# Changes to an antibody Fv directed at an L-PSP family endoribonuclease

The target was an L-PSP family endoribonuclease.

Target sequence: MANHDLDFTPDLDPDSISSDVIGFNGILVSTQIPVRADGSLELGDITVQSECTLQALKVALERAGSSMDRVMHLTIYLTDMAERAAFNEVYKRFFAKPWPVRAAVGVASLAVEGMRVEVTAMAAKG

Starting Fv, with each chain numbered sequentially: VH: QVQLVQSGAEVKKPGASVKVSCKASGYTFTDSVINWMRQAPGQGLEWMGWISVRNGETKYADKFQGRVTFTLDTSISTAYMELSRLRSDDTAVYYCARSLMRGSPAFDYWGQGTLVTVSS VL: DVVMTQSPLSLPVTLGQPASISCRSSQSVVLSPEFPSLHWYLQKPGQSPQLLIYKISKRASGVPDRFSGSGSGTDFTLKISRVEAEDVGVYYCMQGVQGPATFGQGTKLEIK

Predicted starting complex, target first:
């Protein structure tokens, strides 16, 4: 299967080994971490990390011609599942009915020291 | 090919305001964040804040909160910095610079600088 | 805020000799291998700063290979293997890993 049908929104870092958003047949995939608009890391409590991460997702999807209300699936990685309720309070500010499909998963660690949350989304383009 | 071109030098009196422009070319302006720095004569670099071109979000260094405003005119790929209630210790060269790198932001291109002189 | 401390602040060097500049951060600016948020800038006389080294050790476009960066955690070094006249200026280290961005005080390199 050729890669020629993939849509790219490239990562702006020239040394990056990942894409910001990838699309195929009207479906977009994006993984986001708690990064502020200027590219710095948000490593505060789960509430500010969740706000930052979901805002980064919103920006990435909009750049790729989509929106938060077109998210079909959200996988949520948390380093502490006791913090899931706090994440959910932030999530309800970014999403509404009809809700995306969700999976919330506890993990031992994430790639950055102090990172509490990472999300992967599948969204419909358009 | 990436360029940031700033407006020319300004001479101001204490209590006035100054507005410095920073016109970008050679890249997609909406993909960047514009940072503002200043450098007083014989001194080091001081970060003043940033504006996200995509959504207009701003962050101001605490020292300048309440006196500085960043704005955009995306139709001409230009960012602006306005500093009010000028004092003599605001005499400095003001720089704009873009940042693009997530997780490791660096200022890869800088404007040529704008000297603002505040004298009584 | 993360405090960046450079040494020396003044660095007179004989042409062709090596030079070394130290930068220390008040807390770690390397929180993963992918985000080593320590950068170096050179401000030549009468010019704006220019990016020299990013992510500790990567040379910016057009920077000669006599420049190298190294370090980890809180301690970082910029080295020039053989100083040339065009290397005169003020060197700044900078971090932006958690914001706000902060610079070292600057190291003025001069030919003696």
């Amino acid at each position: 299967m050729a890669n020629h049908d993939l849509d790219f929104t490239p990562d702006l870092d020239p040394d990056s080994i990942s894409s910001d958003v990838i699309g195929f047949n009207g479906i977009l995939v994006s993984t986001q971490i708690p990064v502020r608009a200027d590219g710095s890391l948000e490593l505060g409590d789960i509430t500010v990390q969740s706000e930052c991460t979901l805002q980064a997702l919103k920006v990435a999807l909009e750049r790729a011609g989509s929106s938060m209300d077109r998210v079909m699936h959200l996988t949520i990685y948390l380093t502490d599942m006791a913090e899931r309720a706090a994440f959910n309070e932030v999530y309800k500010r970014f999403f509404a009915k009809p809700w995306p499909v969700r999976a919330a998963v506890g993990v031992a660690s994430l790639a950055v020291e102090g990172m509490r949350v990472e999300v992967t989304a599948m969204a419909a383009k358009g | 090919q990436v360029q940031l071109v700033q407006s020319g030098a300004e001479v101001k009196k204490p209590g006035a305001s100054v507005k410095v422009s920073c016109k970008a070319s050679g890249y997609t302006f909406t993909d960047s964040v514009i940072n503002w720095m200043r450098q007083a004569p014989g001194q080091g670099l001081e970060w003043m804040g940033w504006i996200s071109v995509r959504n207009g979000e701003t962050k101001y260094a605490d020292k300048f909160q309440g006196r500085v405003t960043f704005t955009l005119d995306t139709s001409i790929s230009t960012a602006y910095m306005e500093l009010s209630r000028l004092r003599s210790d605001d005499t400095a060269v003001y720089y704009c610079a873009r940042s693009l790198m997530r997780g490791s932001p660096a200022f890869d291109y800088w404007g040529q600088g704008t000297l603002v002189t505040v004298s009584s | 805020d993360v405090v960046m401390t450079q040494s020396p602040l003044s660095l007179p060097v004989t042409l062709g000799q090596p030079a070394s500049i130290s930068c220390r951060s008040s807390q770690s600016v390397v929180l993963s291998p992918e985000f080593p948020s320590l950068h170096w800038y050179l401000q030549k006389p009468g010019q704006s700063p220019q990016l020299l080294i990013y992510k500790i050790s990567k040379r910016a476009s057009g920077v000669p290979d006599r420049f190298s960066g190294s370090g980890s955690g809180t301690d970082f070094t910029l080295k020039i293997s053989r100083v040339e006249a065009e290397d005169v200026g003020v060197y700044y280290c900078m971090q932006g890993v958690q914001g706000p961005a902060t610079f070292g005080q600057g190291t003025k390199l001069e030919i003696k």

All structures and binding outcomes were predicted by computation, not measured.

## The CDR3 loops and target residues 36–43

Predicted binding remained comparable after heavy-chain G103R. In CDR-H3, Gly103 had formed a backbone hydrogen bond with target Gly39, whereas arginine only grazed target Ser18, Ile33 and Gly39. New packing by heavy-chain Arg102 and light-chain Phe35 may have offset the loss. The starting Fv remained the working design.

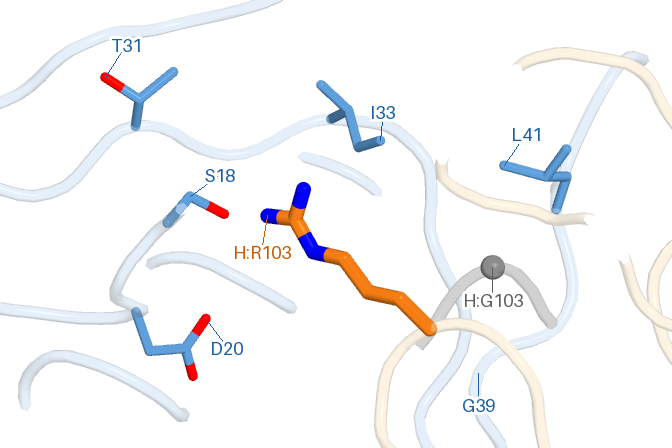
Heavy-chain G103R (old residue gray, new orange) with target Ser18, Ile33 and Gly39 (blue). Throughout, dashed lines are the polar contacts of just the one model drawn; the description keeps to bonds found in a majority of the models.

Light-chain G99S rendered the binder neither more nor less potent in the predictions and was not kept. This CDR-L3 glycine had brushed target Arg36 and Ser40, and serine stayed just as peripheral, making faint contact with Arg36.

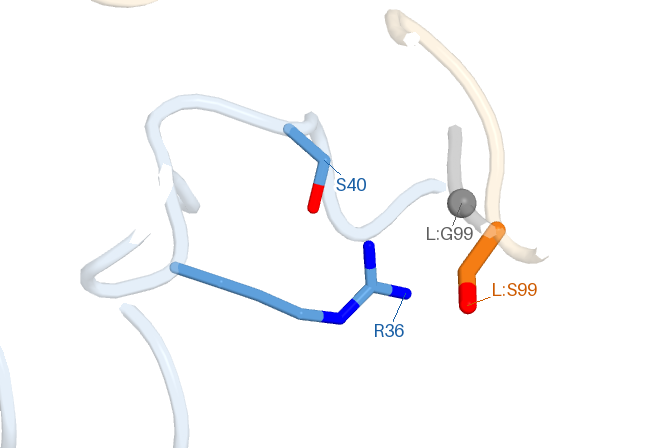
Light-chain G99S with target Arg36 and Ser40.

The mutant containing heavy-chain P105R was predicted to bind with essentially unchanged tightness. Proline had rested on target Gly39 and Ser40; arginine kept the Ser40 contact and formed a salt bridge with target Asp38. Backbone hydrogen bonds to target Gly39 and Glu113 disappeared elsewhere, perhaps cancelling the benefit. Proline was retained.

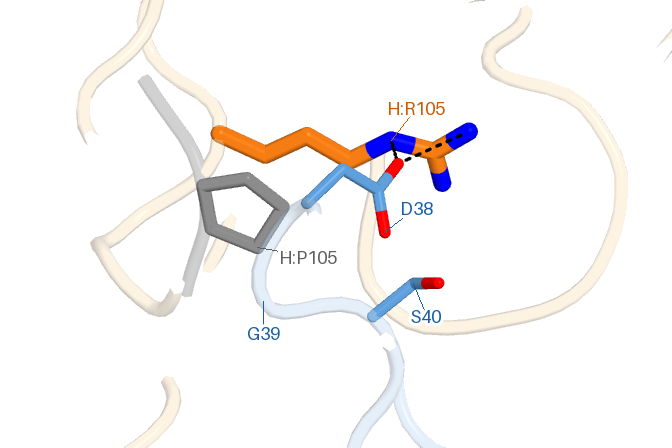
Heavy-chain P105R with target Asp38, Gly39 and Ser40.

The light-chain Q98E mutant, modelled with the target, appeared to be a weaker binder and was discarded. Glutamine had packed against target Leu43 and made a backbone hydrogen bond to target Arg36. Glutamate scarcely reached either, so the added negative charge yielded no salt bridge to replace those contacts.

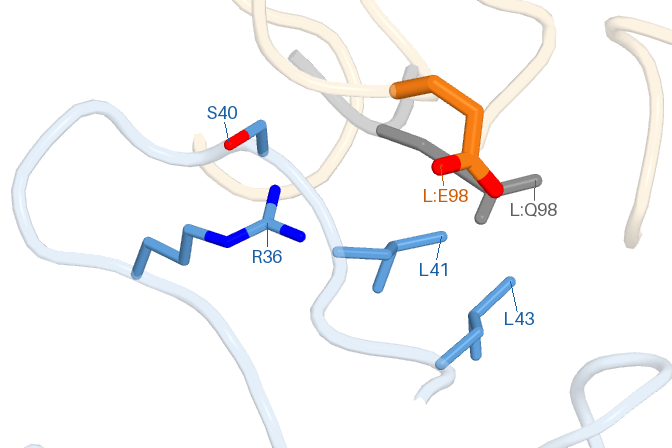
Light-chain Q98E with target Arg36 and Leu43.

## CDR-H1, CDR-H2 and CDR-L1

After heavy-chain V33F and light-chain L31F together, predicted binding deteriorated sharply. Val33 had lain against target Asp38, and the Leu31 backbone had bonded to target Glu113. The mutant could not be placed reliably on the target, so its contacts offered no explanation and neither change could be singled out. Both were dropped.

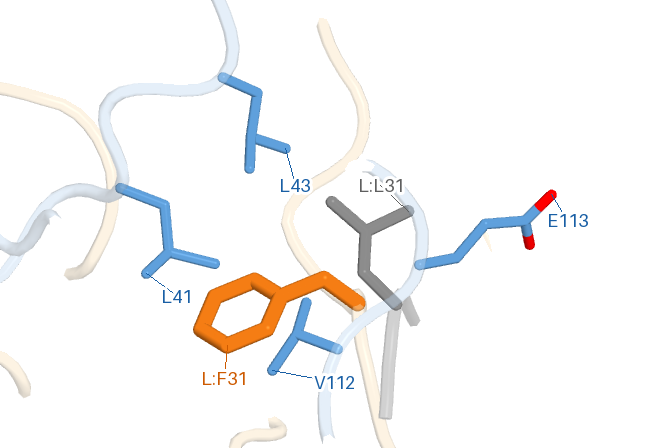
Light-chain L31F with target Leu41, Leu43, Val112 and Glu113.

Heavy-chain R54Y rendered the binder more potent in the predictions and entered the working design. In CDR-H2, Arg54 had pressed against target Arg63, bringing like charges together. Tyrosine packed against both Val59 and Arg63 on this target helix, probably relieving repulsion while covering more nonpolar surface.

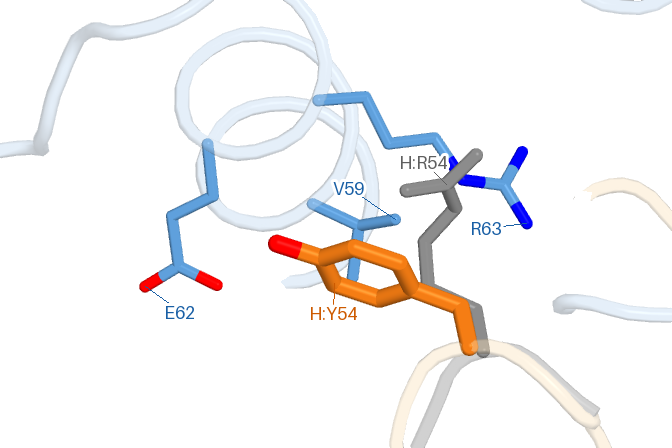
Heavy-chain R54Y with target Val59, Glu62 and Arg63.

The sequence containing heavy-chain W50N and light-chain L31W was predicted to bind more loosely and was set aside. Asn50 preserved the hydrogen bond to target Asp38 but lost the indole's packing against target Ala37 and Asp38. Trp31 gained contacts with target Leu41, Leu43 and Val112. The heavy-chain loss may have outweighed this gain, although the changes were not tested separately.

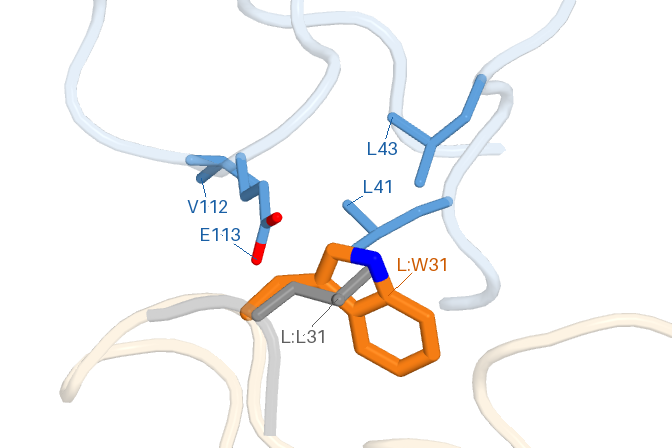
Light-chain L31W with target Leu41, Leu43, Val112 and Glu113.

Modelled in the complex, the light-chain S32D mutant seemed no different as a binder and was not adopted. Aspartate lay against target Val112, as serine had. The binder shifted, losing the backbone bond between light-chain Leu31 and target Glu113 while gaining heavy-chain contacts with target Leu12 and Arg36.

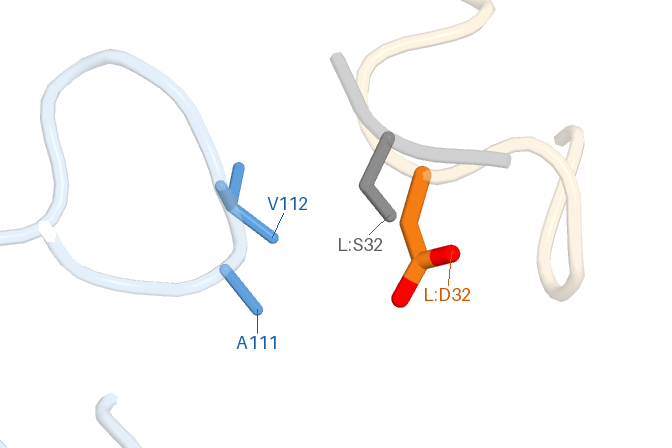
Light-chain S32D with target Ala111 and Val112.

Computed binding deteriorated after heavy-chain Y54N, so tyrosine stayed. The smaller asparagine still met target Arg63 but no longer packed against target Val59. Because both side chains were neutral, the result suggested that the ring contributed something beyond the removal of a positive charge.

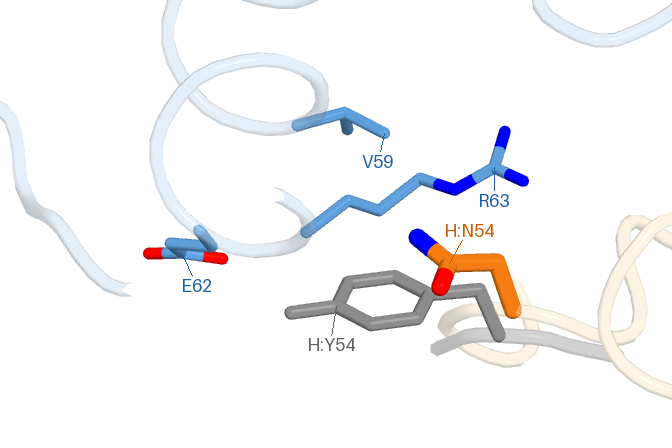
Heavy-chain Y54N with target Val59, Glu62 and Arg63.

## The CDR-H3 tip and light-chain loops

Heavy-chain R102Y with light-chain V97L made the binder more potent in the predictions, and both joined the working design. Arg102 had by then made only glancing contacts. Tyr102 settled against Val35, Arg36 and Ala37 in the target loop and Ala56 and Val59 in the target helix, with a backbone hydrogen bond to Ala37. Leu97 kept the backbone bond to target Leu41 and added packing there. Better nonpolar burial plausibly outweighed lost contacts with target Val112 and Glu113, but each change's share was unresolved.

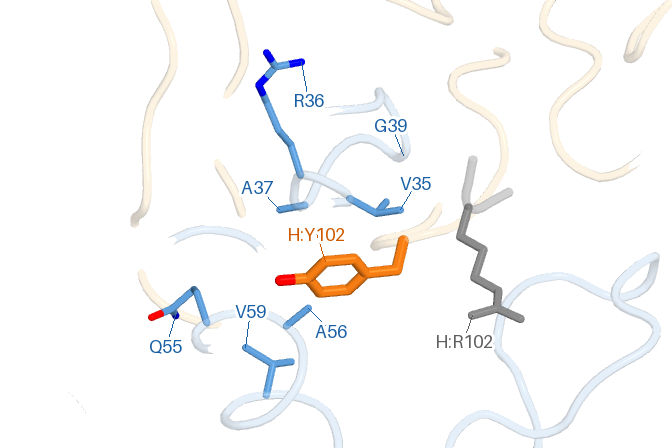
Heavy-chain R102Y with target Val35, Arg36, Ala37, Ala56 and Val59.

The mutant containing heavy-chain Y102G and light-chain S32D was predicted to bind far more loosely and was rejected. Gly102 kept the backbone bond to target Ala37 but lost all of the ring's packing, and Asp32 had no stable partner. Since S32D alone had been tolerated in an earlier background, the missing ring was the likelier cause.

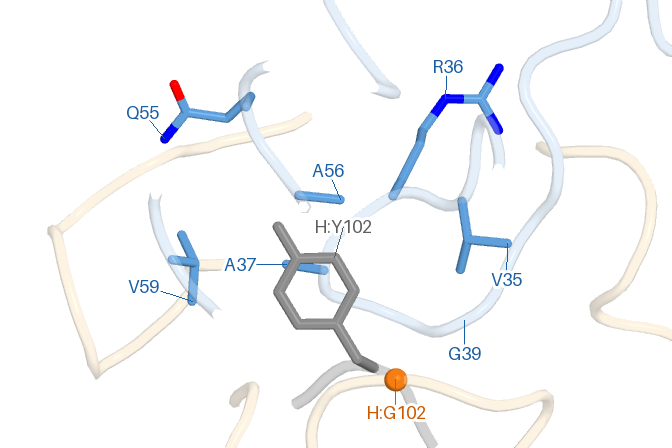
Heavy-chain Y102G with target Val35, Arg36, Ala37, Ala56 and Val59.

## The CDR2 loops, the target helix and target Asp15

The mutant combining heavy-chain Y54K and light-chain K58Y appeared a much weaker binder when modelled. In the working design, heavy-chain Tyr54 packed against target Val59 and Arg63 and hydrogen-bonded to target Glu62, while light-chain Lys58 touched target Asp15. Neither replacement held a lasting contact, and neither was kept.

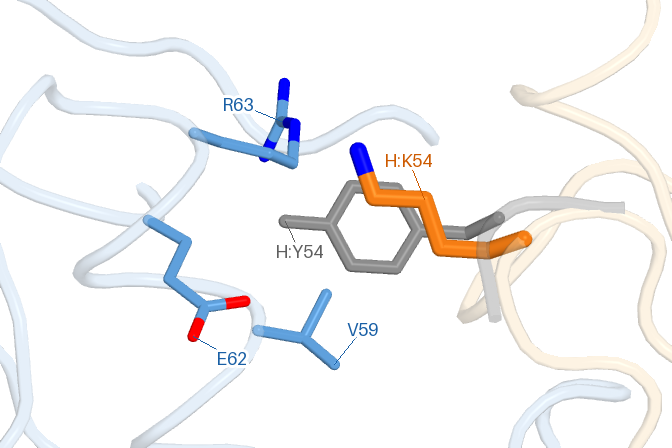
Heavy-chain Y54K with target Val59, Glu62 and Arg63.

Predicted binding remained comparable after light-chain K58Y alone, which was not carried forward. Target Asp15 lost both its contact with this position and its salt bridge to light-chain Lys55, apparently at little cost. This pointed to heavy-chain Y54K as the main source of the preceding decline.

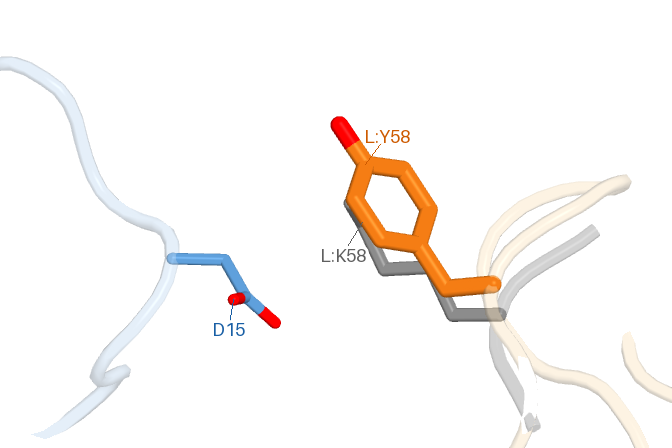
Light-chain K58Y with target Asp15.

The heavy-chain reversion Y54R rendered the binder far less potent in the predictions and was discarded. Arginine gave up the contacts with target Val59 and Glu62 and again placed a positive charge beside target Arg63. Heavy-chain Trp50 and Pro105 also lost packing against the target loop, so the penalty may have extended beyond the helix.

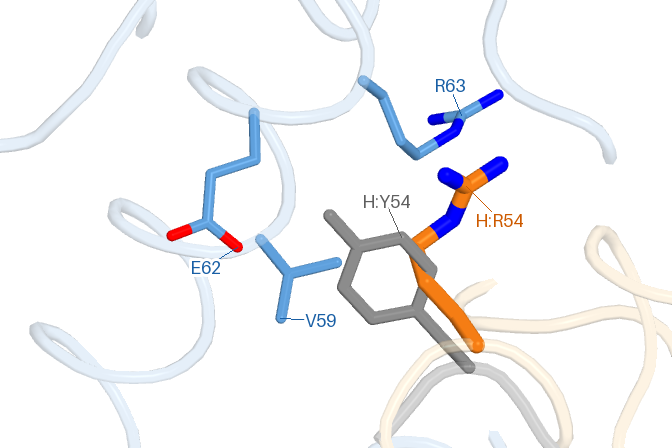
Heavy-chain Y54R with target Val59, Glu62 and Arg63.

## CDR positions around the target loops

The sequence containing heavy-chain S104P and light-chain E34L was predicted to bind about as tightly as the working design, which stayed unchanged. Pro104 turned a faint contact with target Asp13 into closer packing, whereas light-chain position 34 made no consistent contact as either glutamate or leucine.

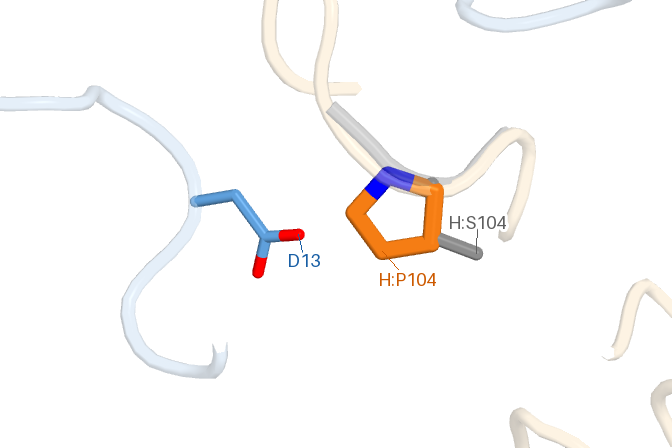
Heavy-chain S104P with target Asp13.

The light-chain G96A mutant, modelled with the target, appeared to be a stronger binder and was kept. Alanine, like glycine, only skimmed target Ser40, so direct contacts did not explain the gain. Elsewhere, light-chain Phe35 gained packing against target Val35, and light-chain Gln98 recovered its backbone hydrogen bond to target Arg36. The methyl group may have steadied CDR-L3 by restricting its backbone.

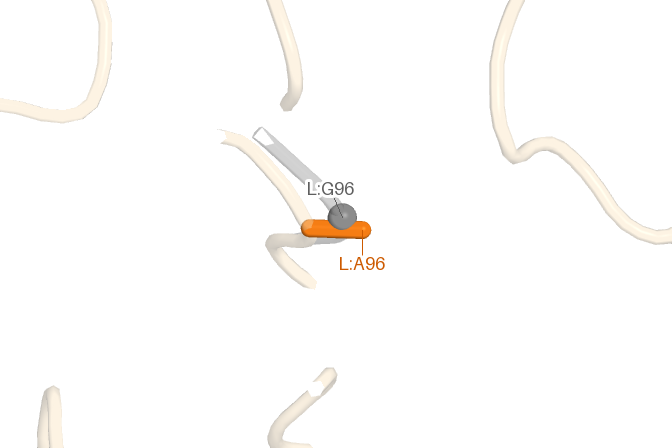
Close-up of light-chain G96A.

## The interface as a whole

The best design carried heavy-chain R54Y and R102Y with light-chain G96A and V97L. It was predicted to bind far better than the starting Fv, through a confidently modelled interface.

Final sequence: VH: QVQLVQSGAEVKKPGASVKVSCKASGYTFTDSVINWMRQAPGQGLEWMGWISVYNGETKYADKFQGRVTFTLDTSISTAYMELSRLRSDDTAVYYCARSLMYGSPAFDYWGQGTLVTVSS VL: DVVMTQSPLSLPVTLGQPASISCRSSQSVVLSPEFPSLHWYLQKPGQSPQLLIYKISKRASGVPDRFSGSGSGTDFTLKISRVEAEDVGVYYCMQALQGPATFGQGTKLEIK

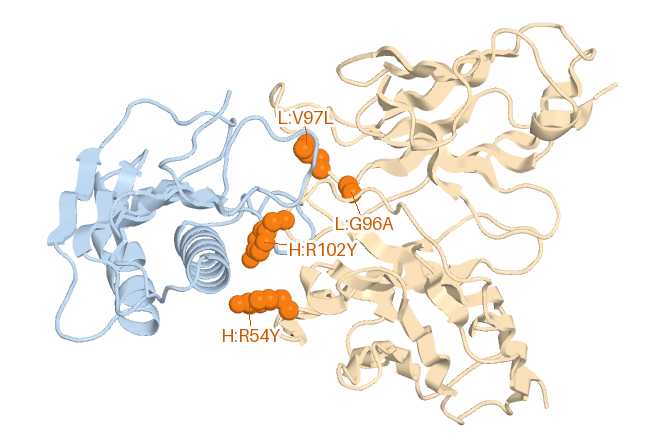
The final complex, with the target pale blue, the binder pale orange and side chains differing from the start shown as orange spheres.

The predictions chiefly favored tyrosine at heavy-chain positions 54 and 102. The former suited target Val59, Glu62 and Arg63 by combining a neutral ring with a hydrogen-bonding group, and the latter spanned the target's loop and helix. They also supported keeping heavy-chain Trp50 against target residues 36–38 and light-chain Leu97 against target Leu41, although both were tested only in paired changes. Alanine was preferred to glycine at light-chain position 96, and glutamine to glutamate at 98. Light-chain Phe35 covered a hydrophobic patch, and light-chain Lys55 paired with target Asp13 and Asp15, but neither was varied.

The predictions disfavored positive or small polar side chains at heavy-chain position 54, the pairs of changes that removed the ring at heavy-chain position 50 or 102, and phenylalanine at heavy-chain 33 and light-chain 31 together. Adding arginine to CDR-H3 brought no computed advantage, even when it formed a salt bridge.